User: The target is a GOLD domain-containing protein from Gammaproteobacteria: MKTIKKVLPLVAGLVVFIPLSHAHYPILNCTVGNNEKAPHQVRCEASFSNRAKAPNVIMEVYSEDDEVISEGHTDNDSIYTFDRPEGVYFIIMDAGPGHVLEISDEEVVEI

The starting binder is a nanobody: EVQLVESGGGLVQPGGSLTLSCAASGSTSRIYSMAWYRQAPGKKRELVAGITKAGRTQYMDSVKGRFTISRDNAKNSVYLQMNSLRAEDTAVYYCAARNFRDLSTDYWGQGTLVTVSS

Modelled complex:
Amino acid sequence: MKTIKKVLPLVAGLVVFIPLSHAHYPILNCTVGNNEKAPHQVRCEASFSNRAKAPNVIMEVYSEDDEVISEGHTDNDSIYTFDRPEGVYFIIMDAGPGHVLEISDEEVVEI
Amino acid sequence: EVQLVESGGGLVQPGGSLTLSCAASGSTSRIYSMAWYRQAPGKKRELVAGITKAGRTQYMDSVKGRFTISRDNAKNSVYLQMNSLRAEDTAVYYCAARNFRDLSTDYWGQGTLVTVSS
Repeated sequence: MKTIKKVLPLVAGLVVFIPLSHAHYPILNCTVGNNEKAPHQVRCEASFSNRAKAPNVIMEVYSEDDEVISEGHTDNDSIYTFDRPEGVYFIIMDAGPGHVLEISDEEVVEI
Repeated sequence: EVQLVESGGGLVQPGGSLTLSCAASGSTSRIYSMAWYRQAPGKKRELVAGITKAGRTQYMDSVKGRFTISRDNAKNSVYLQMNSLRAEDTAVYYCAARNFRDLSTDYWGQGTLVTVSS
């Protein structure tokens, strides 16, 4: 009888066990067009997978040539806004080691 | 790809100052962030300070107001000015870098020893 090491594939109805040392990862939800008074602004809401808020975390927007378009940090409501660039861009949320997220402009949802 | 060389470590008395330097070479145009980590004997490596290409900085709480990270993009170098040093700052200090579009991969230097002792 072979000893099974397939503990990783969990069955239906399972609770996915995130390793204790890596249970929380950054989440960034960005939209454009959700504010009629600022229809060209991208609005990003930052959080973590455990639903924790992410105030005062580094936010940076770069062109496809890695040049800075916008930089700052999330506010007390975990929000960062910037003017939508005309070209290809990407967004970095940097909350420290193991908590850095990069998303493509294609992940920004138009409303 | 990216090679990192630290310098500036040494023995210093409590309350003293040191400046650490880290020079990057290789494919340096893609570096998003550079940082200093430290590891004391028997302890886990911890982030001391970091700086992004845009110049945004982060510091661990115990070094705020005492340490300053800076970056010279023309020289592909990062510096850590350490003031008001304490015995608990004794550690091997490592330079680290991360590239755009590959933020899960860290490049590391070999480390430079800082000893704060009377």

Where do they meet?

Advisor: The site spans target strands and loops, where I58, Y62, F90, I92, P97 and V100 offer nonpolar surface among acidic E60, D66, E71, D94 and E102. All three binder CDRs take part. Numbering is sequential along each chain. Every structure and verdict on binding here comes from computation, not experiment.

User: Binder Y32 rests on target Y62 and I92 and hydrogen-bonds to D94. Binder R101 touches target F90 and makes a backbone hydrogen bond to E102. What does Y32D/R101Y do?

Advisor: It is expected to hurt greatly, and no reliable pose emerges. Replacing a ring with a carboxylate near target D94 may cause repulsion, though either edit could be responsible.

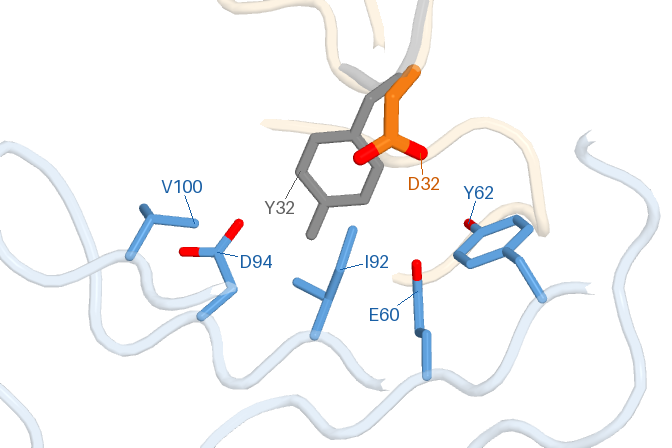
Y32D laid onto the earlier pose near target Y62, I92 and D94, with the old side chain gray, the new orange and target residues blue. The close-ups each come from a single predicted structure, whose polar contacts are dashed; the description keeps to bonds found in a majority of the models.

User: In CDR3, F100 lies against target Y62, D66, F90 and I92. What about F100L?

Advisor: It comes out ahead in the prediction and becomes the current lead. Leucine keeps all those partners except I92. It seems to fit this largely nonpolar patch, but the contacts don't explain the gain.

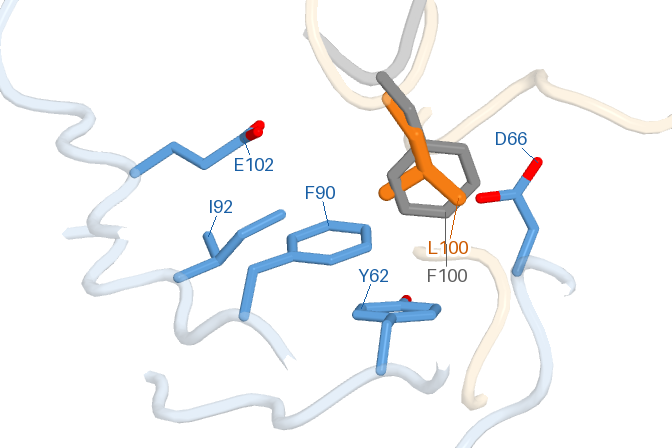
F100L among target Y62, D66, F90 and I92.

User: And R30S/S104D? Binder R30 grazes target D66, while binder S104 has no lasting contact.

Advisor: The predicted effect is positive, so both edits join the current lead. Binder S30 hydrogen-bonds to target D66, and binder D104 remains unengaged. The short hydroxyl may suit that carboxylate, but neither edit is tested alone.

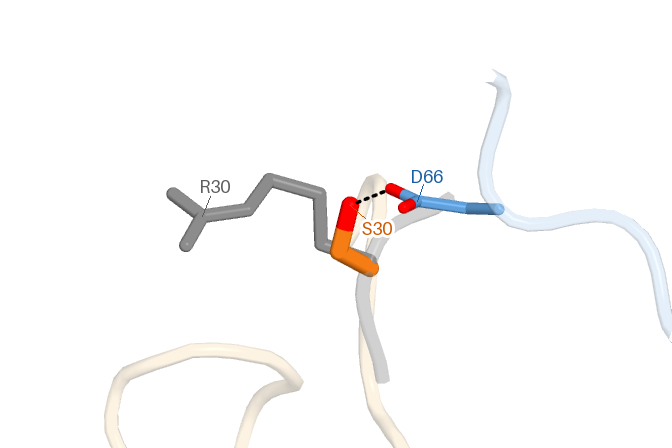
R30S beside target D66.

User: In CDR2, K53 leans on target Y62 and hydrogen-bonds to the D66 backbone, while binder Q58 touches target I58. How does K53L/Q58K fare?

Advisor: This design comes out far behind in the prediction. Leucine keeps target Y62 but cannot make the hydrogen bond, and the new lysine only brushes target A95 and G96. Both changes may cost something.

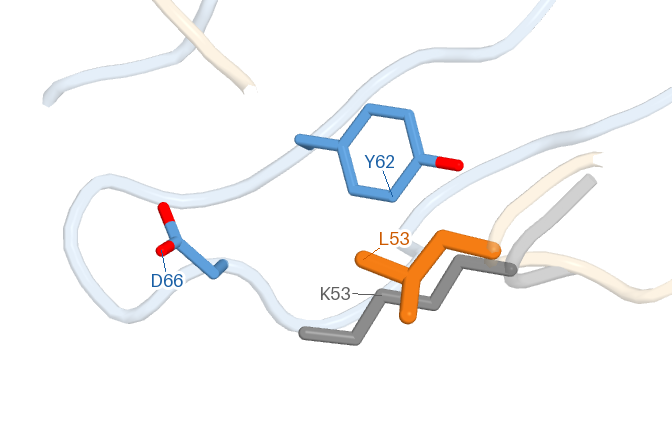
K53L near target Y62 and D66.

User: What about K53L alone, at that same contact with target Y62 and D66?

Advisor: It is expected to hurt, though less, suggesting that Q58K adds harm. Leucine again touches Y62 without the D66 bond, a plausible cause. Binder S30 and L103 gain packing on target D66 and E102 respectively, but binder R101 loses its E102 bond.

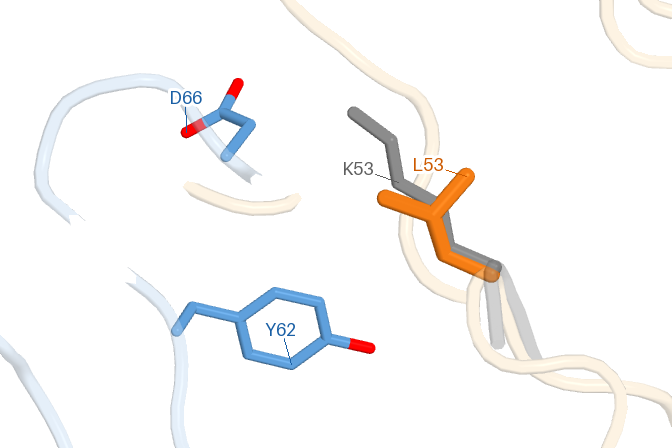
K53L by target Y62 and D66, with the old binder laid onto the new pose.

User: Binder S30 hydrogen-bonds to target D66. Binder R101 now has a salt bridge to D66 and a bond to the target E64 backbone, besides its F90 and E102 contacts. What does S30G/R101N do?

Advisor: The predicted effect is strongly negative, leaving the binder's placement uncertain. Removing a hydroxyl and a positive charge together probably deprives D66 of two partners.

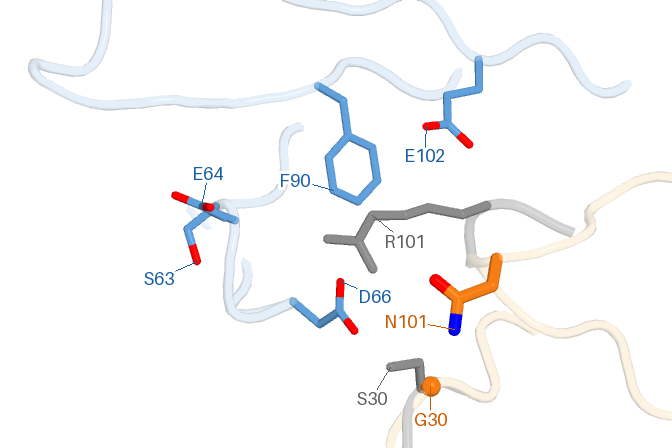
S30G/R101N with target E64, D66, F90 and E102.

User: Binder R56 touches target I58 and G72, pairs with E71 and hydrogen-bonds to H73. Binder L100 touches target Y62, D66 and F90. What about R56S/L100F?

Advisor: This design comes out far ahead in the prediction and is now the current lead. Serine keeps target I58 and hydrogen-bonds to E60, while phenylalanine regains I92. Binder A54 adds a backbone bond to target Y62 and binder Q58 a bond to target D94, though binder R101 leaves target F90. A smaller residue may let CDR2 settle closer. Since leucine is favored earlier, R56S is the likelier contributor, but it is not isolated.

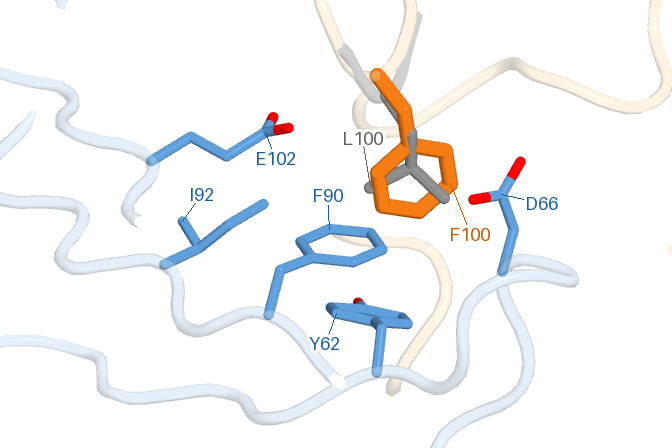
L100F among target Y62, D66, F90 and I92.

User: Binder T57 skims target I58, and F100 again has its four partners. How does T57I/F100Y compare?

Advisor: It is expected to hurt considerably. Isoleucine finds no stable contact, while tyrosine hydrogen-bonds to target D66 but leaves Y62. Despite some new packing elsewhere, binder Q58 and R101 lose their bonds to target D94 and E102. The added hydroxyl may shift the interface, although T57I could contribute.

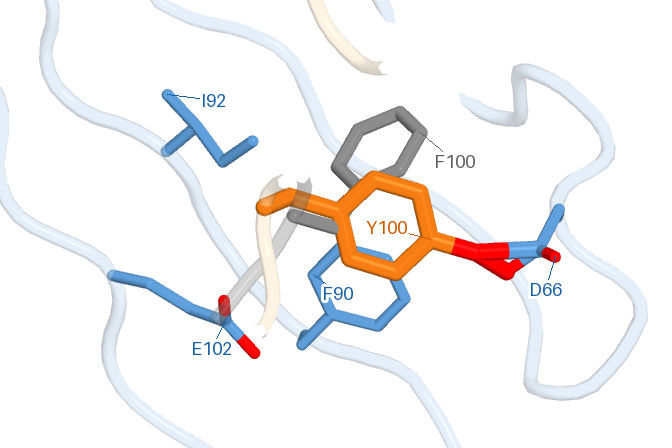
F100Y by target D66, F90 and I92, with the old binder laid onto the new pose.

User: Binder A54 sits against target E60, V68 and E71, with its backbone bond to Y62. And A54W?

Advisor: The predicted effect is sharply negative, with no dependable pose. The bulky indole probably cannot fit where a methyl group sits.

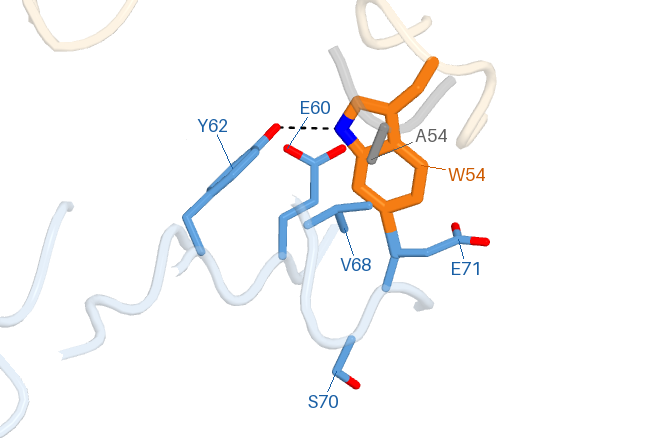
A54W amid target E60, Y62, V68 and E71.

User: Binder T52 touches and hydrogen-bonds to target E60. What does T52R do?

Advisor: It comes out far behind in the prediction. Arginine reaches target I58 and forms a salt bridge with D94, but the E60 bond disappears. Binder S56 and Q58 lose target I58, and Q58 loses its D94 bond. The long side chain seems to displace its neighbors.

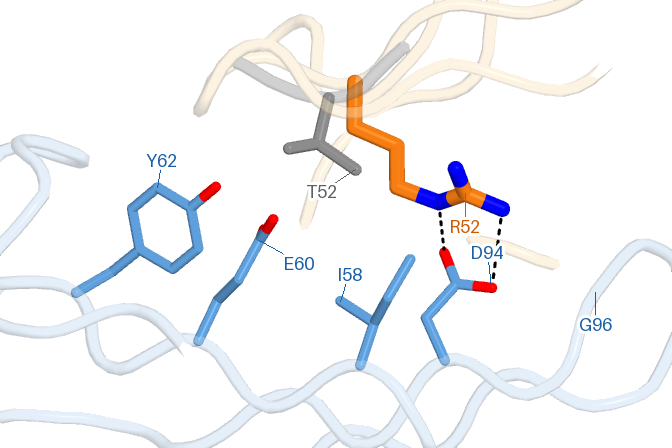
T52R near target I58, E60 and D94.

User: And S29T/T52R, which replaces that same E60 partner along with binder S29, a faint contact of target D66?

Advisor: Again the predicted effect is strongly negative. Binder T29 still only grazes D66. Arginine now also touches E60, without a hydrogen bond, and the same neighboring contacts vanish, so T52R probably dominates.

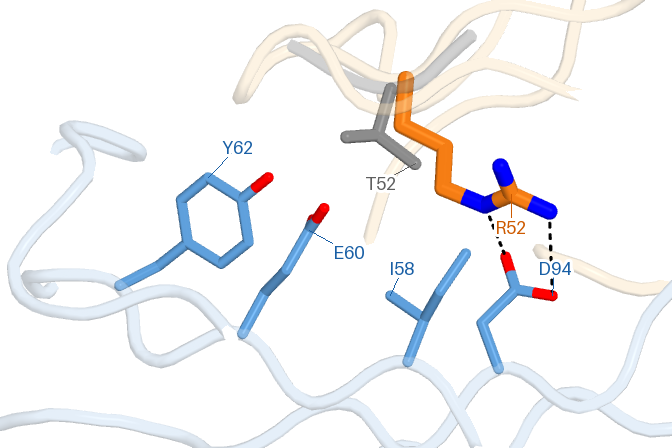
T52R with target I58, E60, Y62 and D94.

User: Binder K53 still meets target Y62 and the D66 backbone. What about K53R?

Advisor: It is expected to hurt. Arginine preserves both interactions and adds packing on D66, so the contacts leave the preference for lysine unexplained.

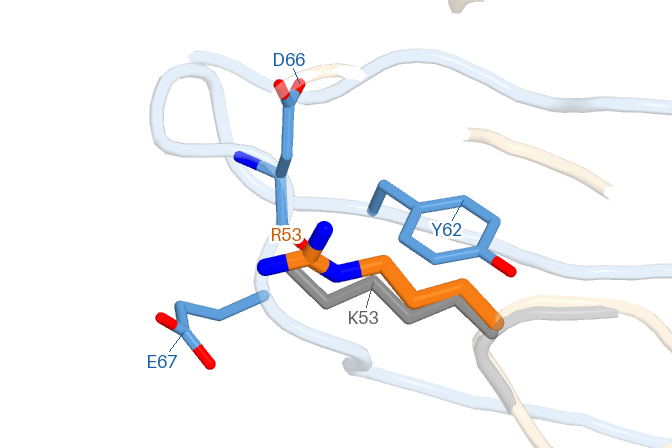
K53R beside target Y62, D66 and E67.

User: Binder F100 covers target Y62, D66, F90 and I92, while binder R101 holds target D66 and E102. How does F100M/R101T fare?

Advisor: The pair comes out far behind in the prediction. Methionine misses I92, and threonine has no lasting partner. Binder L103 gains target E102, but binder A54 loses its backbone bond. Losing the ring and the salt bridge may both matter.

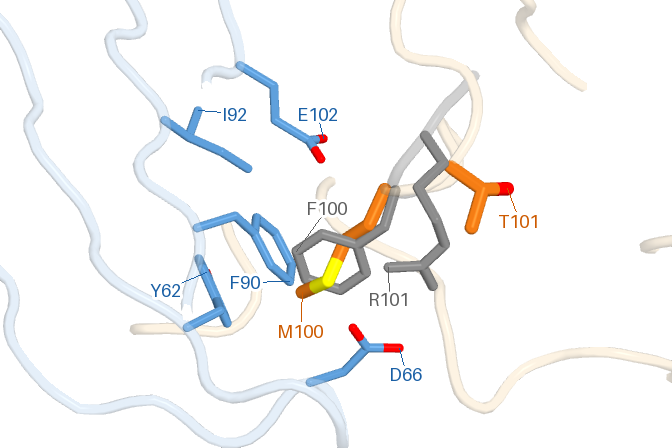
F100M/R101T near target D66, F90, I92 and E102.

User: In CDR1, Y32 contacts target Y62, I92 and D94, hydrogen-bonding to the last. What does Y32L do?

Advisor: This edit is expected to hurt badly, and no pose is trustworthy. Nonpolar bulk alone seems insufficient where tyrosine supplies both a ring and a hydroxyl.

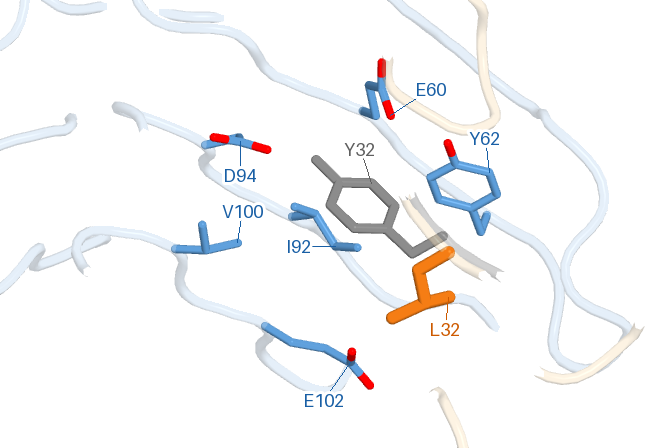
Y32L laid onto the earlier pose near target Y62, I92 and D94.

User: What about K53V/S56G? The lysine engages target Y62 and D66, and the serine target I58 and E60.

Advisor: The predicted effect is negative. Valine keeps only Y62, glycine hardly reaches I58 or E60, and binder A54 loses its backbone bond. Fewer CDR2 hydrogen bonds may explain it.

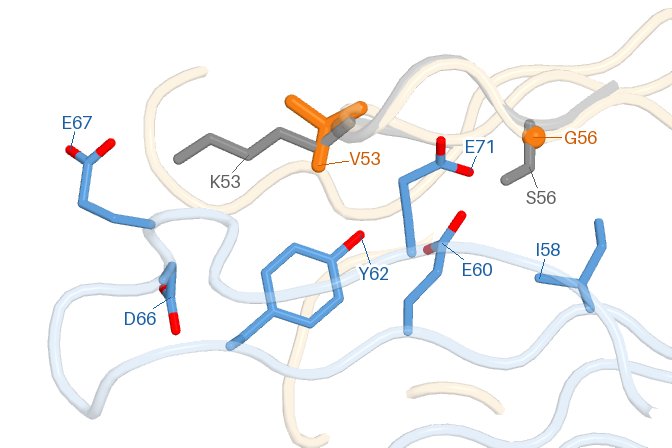
K53V/S56G with target I58, E60, Y62 and D66.

User: Binder R98 lightly touches target P97, G98 and V100, while binder F100 covers the patch around target F90. And R98I/F100V?

Advisor: This design comes out far behind in the prediction, without a reliable placement. Valine may be too short for the patch, or arginine may support the CDR3 shape; the effects cannot be separated.

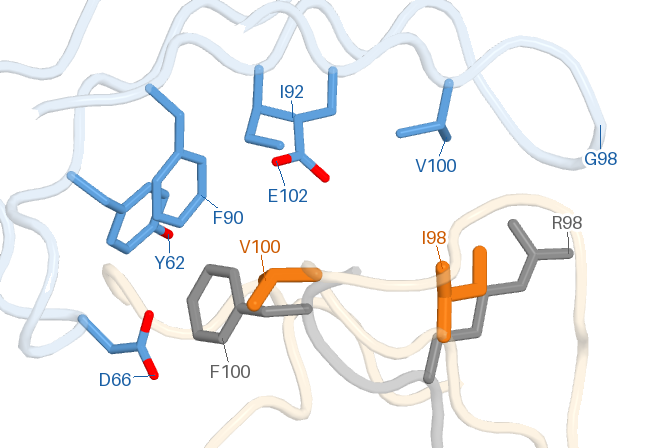
R98I/F100V near target Y62, F90, I92, G98 and V100.

User: Which design is best overall?

Advisor: The current lead, predicted to be far ahead of the start, carries R30S/R56S/S104D, with F100 restored: EVQLVESGGGLVQPGGSLTLSCAASGSTSSIYSMAWYRQAPGKKRELVAGITKAGSTQYMDSVKGRFTISRDNAKNSVYLQMNSLRAEDTAVYYCAARNFRDLDTDYWGQGTLVTVSS

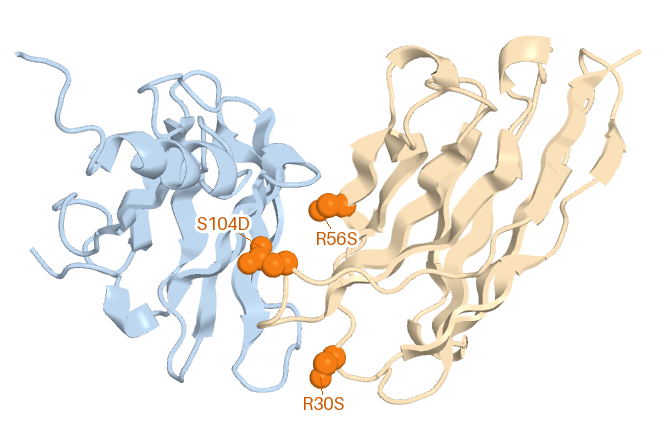
The whole final complex, with the target pale blue, the binder pale orange and side chains that differ from the start as orange spheres.

User: What does this target want from a binder?

Advisor: The predictions favor nonpolar packing around target Y62, F90 and I92, bordered by hydrogen bonds to acidic residues. On the binder, that means tyrosine at 32 to reach target D94, and phenylalanine at 100, although leucine does better in the starting background.

In CDR2 they favor compact residues: T52 and S56 offering hydroxyls to target E60, with little A54 between them. Binder K53 and Q58 add bonds to target D66 and D94. Binder S30 and R101 also engage D66, though their support comes from paired edits.

They disfavor bulk at binder positions 52 and 54, the tested replacements of Y32 and K53, and designs lacking R101. Despite the site's acidity, adding positive charge is not enough: fit appears to matter more.